# Swaps in a minibinder against a bacterial PIN domain nuclease

The starting design was a 67-residue minibinder, a long loop followed by two helices, that sat against a bacterial PIN domain nuclease mainly through its first helix. All structures and binding effects described here were computed, not measured.

Target sequence: MNYLVDTHYLLWSLFSPENIGDKVKGILTKPQSIKFVSQITFWEISLKYSLGKLELSGITPSQLLLETEKAGYVIQEMHSEDLASFWQLPVMAGHRDPFDRLLIWQCMRHKLTFVSADKRAKDYCQHGLLLAE

Starting design: MSDEAARISAANSPYKFRSKADEFRYELLESAIAAAERALAESDDPRIRRAYERALRELRRLERELQ

Structure prediction before any mutation:
């Protein structure tokens, strides 16, 4: 079983693992599972960083990408088919963040189990999202 | 395939770490090495095998730098 982590768990795993519960720490350190981070996550981080809405402990988003790869994460590519088919993801009331919704869609298309701090992700399980417990 | 397999733990590491964040990064890295080794062992596709061999060389180099 392979996993895709959201932005919160990526940053926590690199800088503040005390914020990660023991169950999710167990998932992230399973020796049988590949852990992915989306290309879109770095665009989100770079955007928020440029707006002053995200601090990275004194490093740049480009350096964060390097640290992500050094920690053994695999960067999941966003294919044109993923982007073009996004219209098929059901719209959920109150869930409008395009970054979160795109990660969910990518997980569904690539059969990745989503590791997310987003409480609303569970609403997509009825549509085929695999969510880490 | 069961996801109940034992997790990687820094407690069994030969390395000393300066912070909890560095400990967890070691656990992530070791887990990634093990996952790549398994993926390589399970694949017959030469392109996939070369990709994992390349990834493993880099990950093992990073592990040695922890000393």
């Amino acid at each position: 079983m392979n996993y895709l982590v959201d932005t919160h768990y990526l940053l926590w795993s690199l800088f503040s693992p005390e914020n990660i519960g023991d169950k999710v720490k167990g998932i992230l350190t399973k020796p049988q599972s590949i852990k992915f981070v989306s290309q879109i996550t770095f665009w989100e981080i770079s955007l928020k960083y440029s707006l002053g809405k995200l601090e990275l402990s004194g490093i740049t988003p480009s350096q964060l990408l390097l640290e992500t790869e050094k920690a053994g994460y695999v960067i999941q590519e966003m294919h044109s088919e993923d982007l073009a088919s996004f219209w098929q993801l059901p719209v959920m009331a109150g869930h409008r963040d395009p970054f979160d919704r795109l990660l969910i869609w990518q997980c569904m298309r690539h059969k990745l189990t989503f590791v997310s701090a987003d409480k609303r992700a569970k609403d997509y399980c009825q549509h085929g999202l695999l969510l880490a417990e | 395939m069961s996801d109940e397999a034992a997790r990687i733990s820094a407690a069994n590491s030969p390395y000393k770490f300066r912070s909890k964040a560095d400990e967890f990064r070691y656990e992530l890295l070791e887990s990634a090495i093990a996952a790549a080794e398994r993926a390589l062992a399970e694949s017959d596709d030469p392109r996939i095998r070369r990709a994992y061999e390349r990834a493993l060389r880099e990950l093992r180099r990073l592990e040695r730098e922890l000393q």

On the binder's first helix, F24 nestled among target S13, P17, K25, L28 and T29, while R25 formed a salt bridge with target E67 and hydrogen-bonded to the backbone of target L14. Binder L28 met target L28 and Y73, and S31 hydrogen-bonded to target K35. The loop ran past target T29 and P31, and the second helix reached target I34 and K70. Residues below belong to the binder unless marked as the target's.

## Round 1: A6V+I8V+L62Y

The predicted effect of A6V+I8V+L62Y was positive, making this the running best. In the loop, V6 grazed target P31 as alanine had, V8 lost the backbone hydrogen bond to target T29, and R7 lost its salt bridge to target D22. Y62, on the second helix, kept the contact with target K70. An aromatic ring can suit a lysine side chain, but no swap was isolated, and the contacts do not explain the gain.

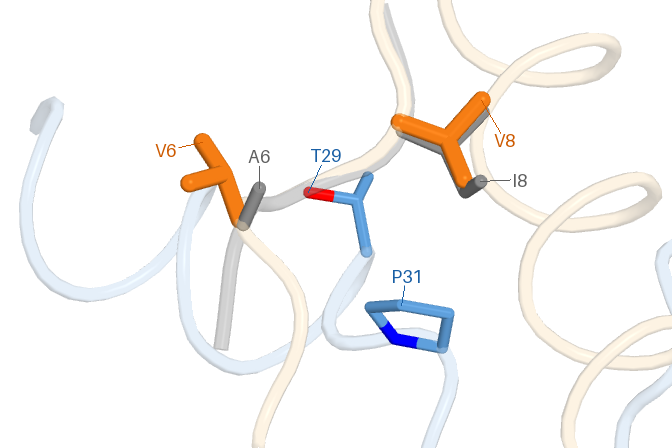
I8V and A6V beside target T29 and P31, with old side chains gray, new ones orange and target residues blue. These views use one predicted model apiece and draw its polar contacts as dashes; a bond that most other predictions lack is treated as absent in the text.

## Round 2: E4Q+F24Y+R25F

E4Q+F24Y+R25F was predicted to diminish binding sharply, and the binder could not be placed reliably. E4 had only brushed target Q32, so the helix swaps were likelier causes. Tyrosine added a hydroxyl to the closely surrounded F24 ring, and phenylalanine could reproduce neither the salt bridge nor the hydrogen bond of R25.

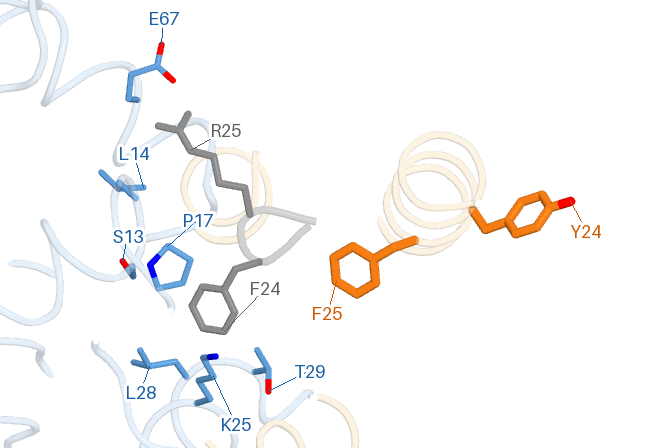
F24Y and R25F laid onto the earlier pose, near target S13, L14, P17, L28 and E67.

## Round 3: E4A+F24H+E65I

With E4A+F24H+E65I, the modelled interface deteriorated severely, leaving no dependable pose. E4 and the second helix's E65 had been marginal contacts, at target Q32 and K70 respectively. Suspicion therefore fell on histidine, which is smaller and more polar than phenylalanine and probably a poor partner for target P17 and L28.

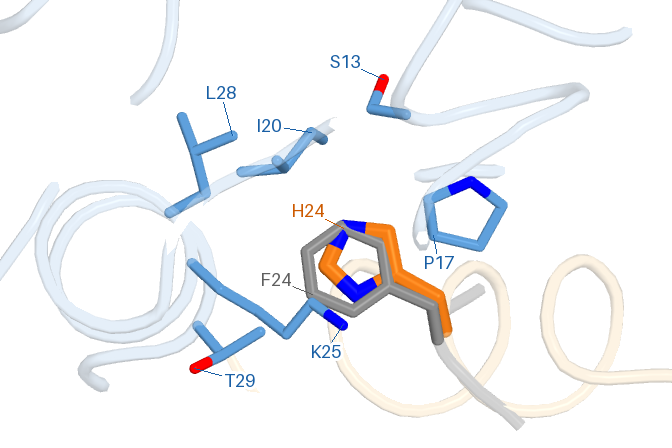
F24H among target S13, P17, I20, K25, L28 and T29.

## Round 4: E27D+L28V+L29V

E27D+L28V+L29V was predicted to destabilize the complex greatly, and no convincing arrangement emerged. Each swap shortened a first-helix side chain: E27 had rested on target T29, L28 on target L28 and Y73, and L29 lightly near target A71. Lost reach may have mattered, as may the weaker helix preference of aspartate and valine.

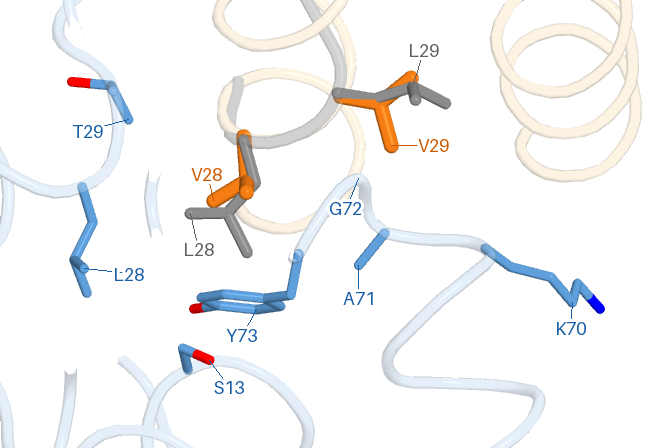
L28V and L29V near target L28, K70, A71, G72 and Y73.

## Round 5: A21P+S31M+Y62L

A21P+S31M+Y62L had a large negative predicted effect, with the binder's position left uncertain. A21 had touched target F15 and P17, and proline would have constrained its backbone. Methionine added bulk and removed the S31 hydroxyl that bonded to the backbone of target L28. Y62L restored the original leucine at a position facing target K70. The blame could not be divided among them.

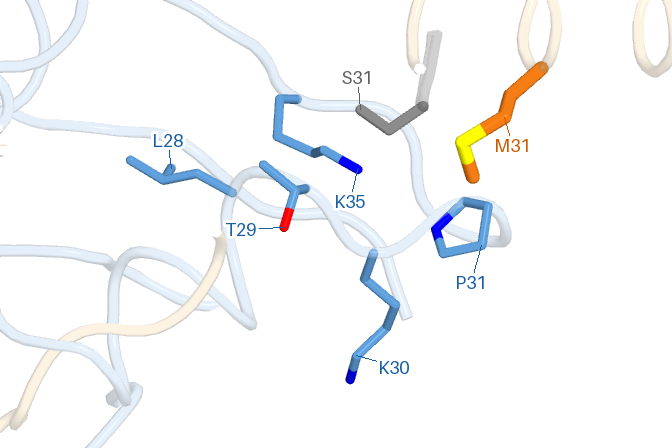
S31M laid onto the earlier pose, beside target L28, T29, K30, P31 and K35.

## Round 6: L29D+A32H+R38S

The modelled interface deteriorated badly with L29D+A32H+R38S and had no trustworthy geometry. A32 had lain against target G72, where a histidine ring may not fit. Aspartate put a charge where leucine had skimmed target A71, and serine was probably too short to keep the hydrogen bond from R38 to target Q32.

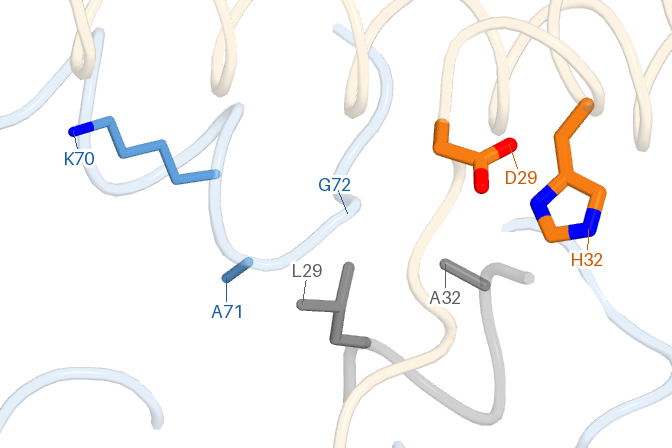
A32H and L29D laid onto the earlier pose, facing target K70, A71 and G72.

## Round 7: E4A+L29V

E4A+L29V was predicted to boost binding and became the running best. A4 gave up a faint contact with target Q32, while V29 settled against target A71, suggesting that a compact hydrophobic group suited that spot. S31 also traded its hydrogen bond to the backbone of target L28 for one to that of target K30. Both swaps had appeared in losing combinations, in rounds 3 and 4, so a poor combination need not condemn all its members.

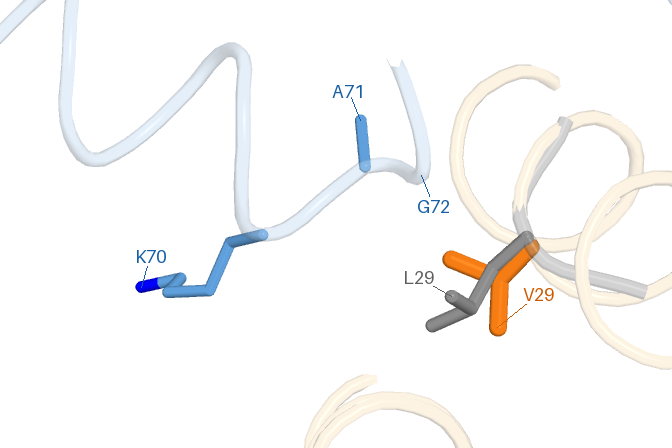
L29V beside target K70, A71 and G72.

## Round 8: R25L+E27A+R38A

The predicted effect of R25L+E27A+R38A was strongly negative. The new side chains still touched target L14, T29 and Q32, respectively, but L25 lacked the salt bridge to target E67 and the hydrogen bond to the backbone of target L14. Those losses were a plausible cause, though A35 also lost its backbone hydrogen bond with target P31.

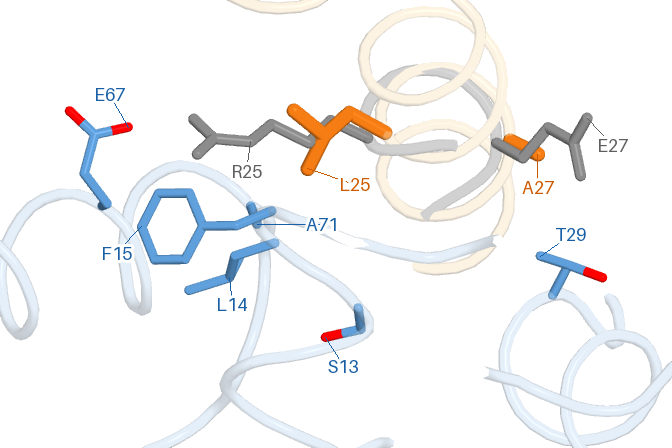
R25L and E27A near target L14, T29 and E67.

## Round 9: S9N+A10M+A35Q

S9N+A10M+A35Q left predicted binding about level and was not kept. Previously unengaged loop positions found partners, N9 at target S57 and M10 at target F15, S57 and I59. Q35 met target I34 instead of bonding to target P31. The pose shifted, and E27 and A34 left target T29 and P31, so gains and losses may have cancelled.

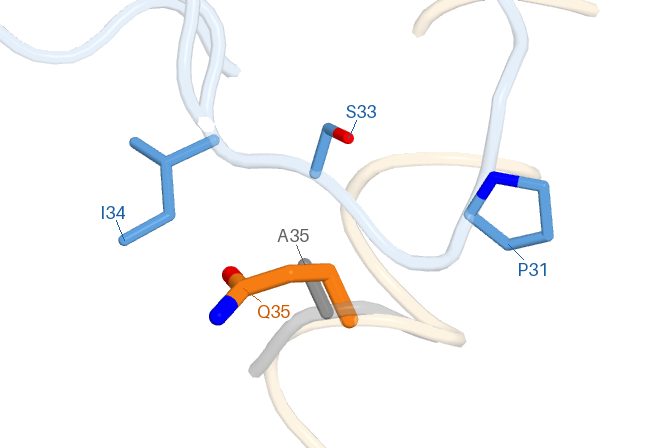
A35Q beside target P31, S33 and I34.

## Round 10: A10M+A35Q

Without the swap at position 9, A10M+A35Q also had a neutral predicted effect, and the running best stood. M10 reached target S57 and Q35 met target I34, while the shifted pose again cost E27 and A34 their contacts. S9N had apparently made little difference.

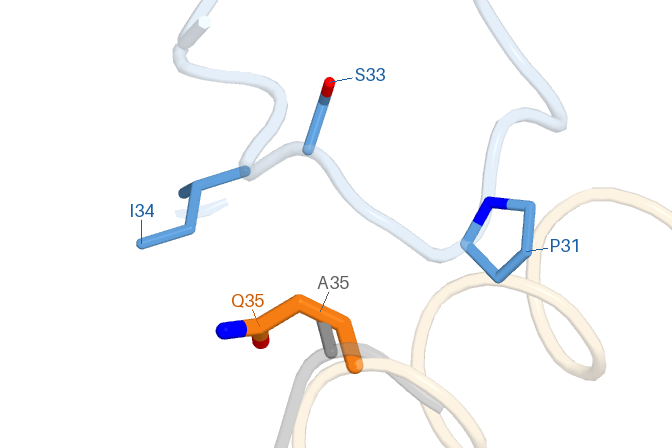
A35Q with target P31, S33 and I34.

## Round 11: F24E+E27Y+L28Y

F24E+E27Y+L28Y was predicted to destabilize the complex severely, and no credible placement remained. Glutamate put a charge where F24 had covered a largely nonpolar patch, a likely desolvation cost. The tyrosines may also have crowded target T29 and L28, which the smaller originals had touched.

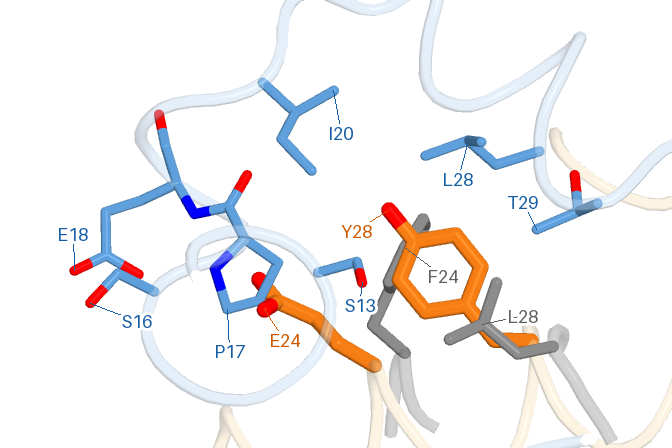
F24E and L28Y laid onto the earlier pose, near target S13, P17, I20, L28 and T29.

## Round 12: R7N+E27T+A34L

R7N+E27T+A34L was predicted to diminish binding and was dropped. N7 gained a backbone hydrogen bond to target S16 where arginine had lacked a steady partner. T27 still rested on target T29, and the bulkier L34 on target P31. These contacts do not account for the decline.

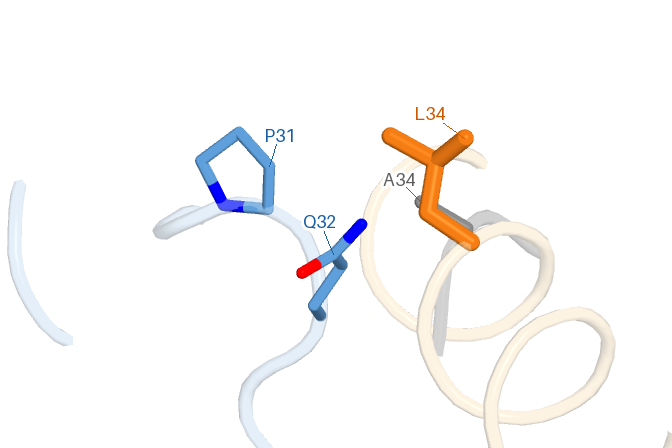
A34L beside target P31 and Q32.

## Round 13: M1L+R7I+L59I

The modelled interface neither improved nor deteriorated with M1L+R7I+L59I, which was not carried forward. Both loop positions remained unengaged, and I59 lost leucine's faint contact with target K70 and G72. In a shifted pose, A35 gained packing against target S33 and I34 while S31 lost hydrogen bonds to target K30 and K35, perhaps an even trade.

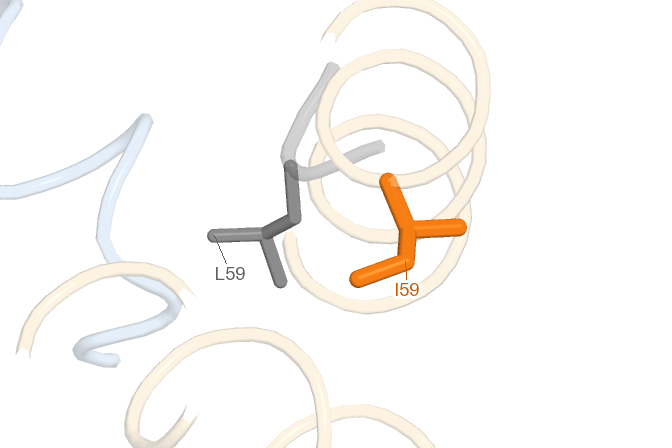
L59I with the old binder laid onto the new pose and no target residue near enough to draw.

## Round 14: A10M+S19R

For A10M+S19R, the predicted effect was negative, so the running best remained. Neither loop position had held a steady contact. As the pose moved, M10 reached target F15, L56 and S57, while R19 stayed free. The added packing does not explain the loss, and it showed that new contacts need not mean better predicted binding.

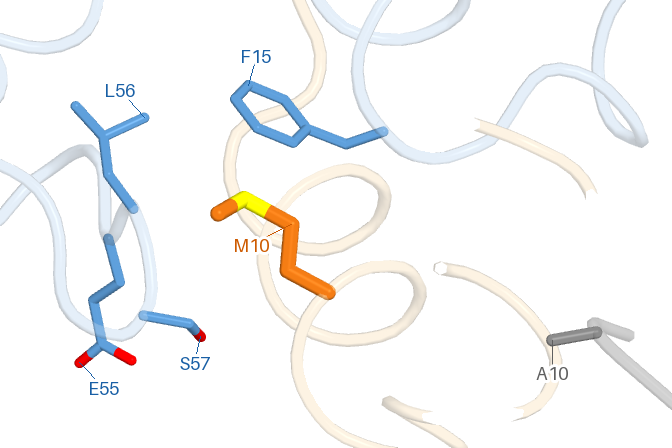
A10M near target F15, E55, L56 and S57, with the old binder laid onto the new pose.

## Round 15: V29S+A35R

V29S+A35R was predicted to destabilize the complex and was set aside. Serine only grazed target A71, probably for lack of valine's methyl groups. R35 lay along target S33 and I34 without the backbone hydrogen bond to target P31. As with glutamine at this position, E27 and A34 lost their contacts, suggesting that a long side chain there disturbed the helix's seating.

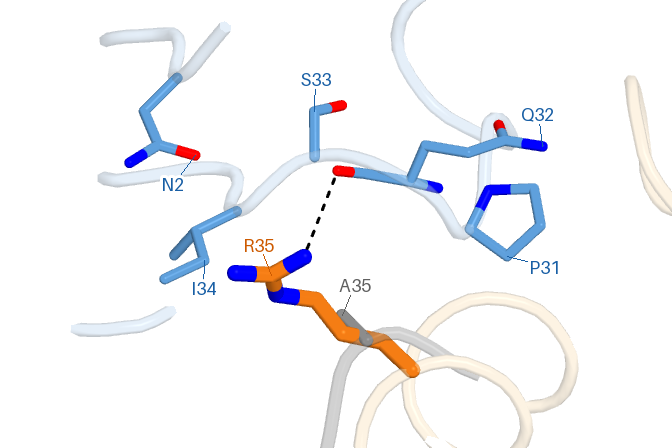
A35R near target N2, P31, Q32, S33 and I34.

## Round 16: A10M+Y15A+E27L

With A10M+Y15A+E27L the modelled interface improved, giving a new running best. L27 replaced glutamate against target T29, where a nonpolar side chain may better suit threonine's methyl group. F24 gained target I20, A34 gained target Q32 and S31 added a hydrogen bond to target S33, though A35 lost its bond to target P31. Loop positions 10 and 15 had no steady contact before or after, but could have contributed indirectly.

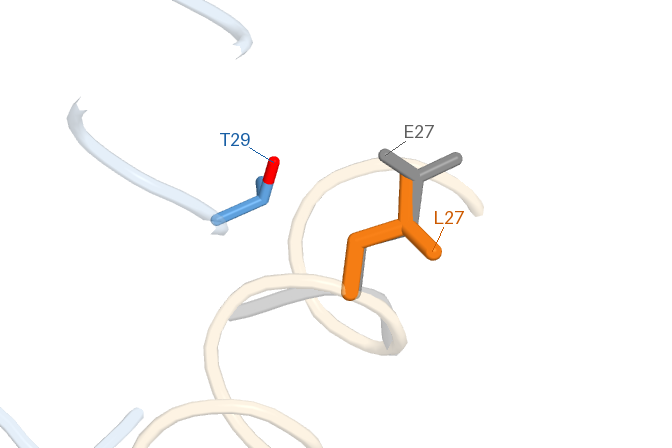
E27L beside target T29.

## Round 17: S31H+R38H

S31H+R38H was predicted to diminish binding greatly. H31 bonded to the backbone of target T29 but gave up serine's hydrogen bonds to target K30, S33 and K35. H38 still touched target Q32 without hydrogen-bonding to it. The pose shifted, and F24, L27 and A34 each lost some packing, as though the larger residue at 31 had wedged the helix aside.

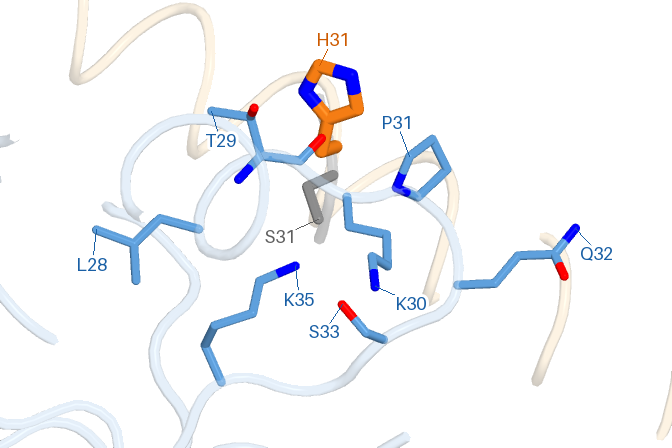
S31H among target T29, K30, P31, S33 and K35.

## Round 18: A21V+L28K

A21V+L28K had a strongly negative predicted effect and yielded no reliable pose. Lysine brought a charge to the hydrophobic contact between binder L28 and target L28, the likelier problem. Valine also added a branched side chain where A21 had met target F15.

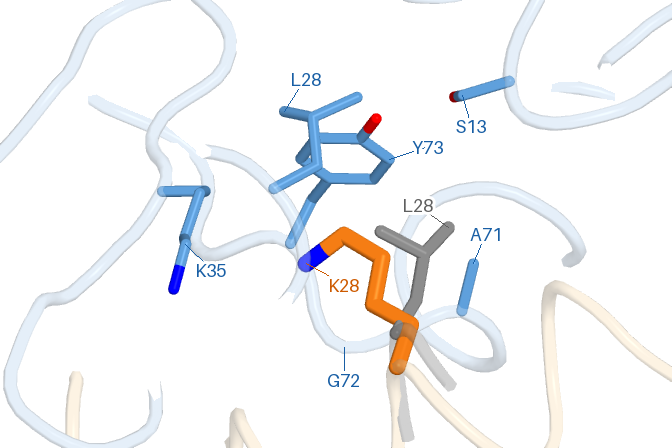
L28K near target S13, L28, K35, A71, G72 and Y73.

## The overall best and what this target wants

The round 16 design was the overall best, carrying E4A+A6V+I8V+A10M+Y15A+E27L+L29V+L62Y. Its predicted binding was far better than the start's, although its modelled interface was only moderately confident.

Final design: MSDAAVRVSMANSPAKFRSKADEFRYLLVESAIAAAERALAESDDPRIRRAYERALRELRRYERELQ

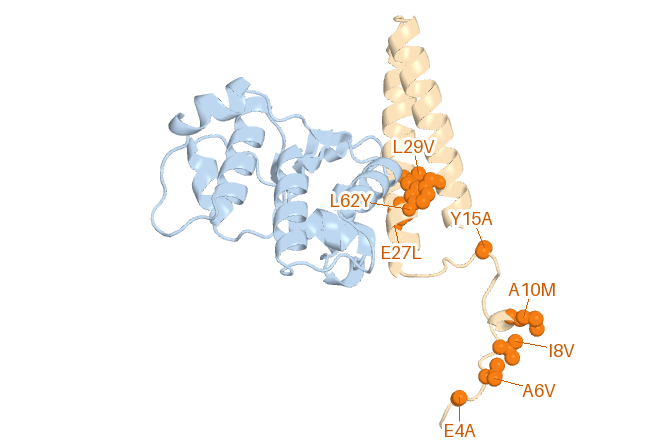
The whole final complex, with the target pale blue, the binder pale orange and side chains changed from the start as orange spheres.

The predictions favored an interface carried by the first helix. Its hydrophobic center was F24, in the patch around target P17, I20 and L28, together with binder L28. Polar anchors flanked it: arginine at 25 for target E67 and the target L14 backbone, a small hydroxyl at 31 for target K30, S33 and K35, and arginine at 38 for target Q32.

Around these, the favored design had leucine at 27 against target T29, valine at 29 against target A71, tyrosine at 62 against target K70, and alanines at the close approaches 21, 32, 34 and 35. Because swaps always came in groups, these single-position preferences remained inferences.

The predictions disfavored combinations that put polarity or charge at 24, 28 or 29, removed R25, or added bulk at 31 or 32. Variants that lengthened position 35 or drew the loop toward target S57 brought no predicted gain.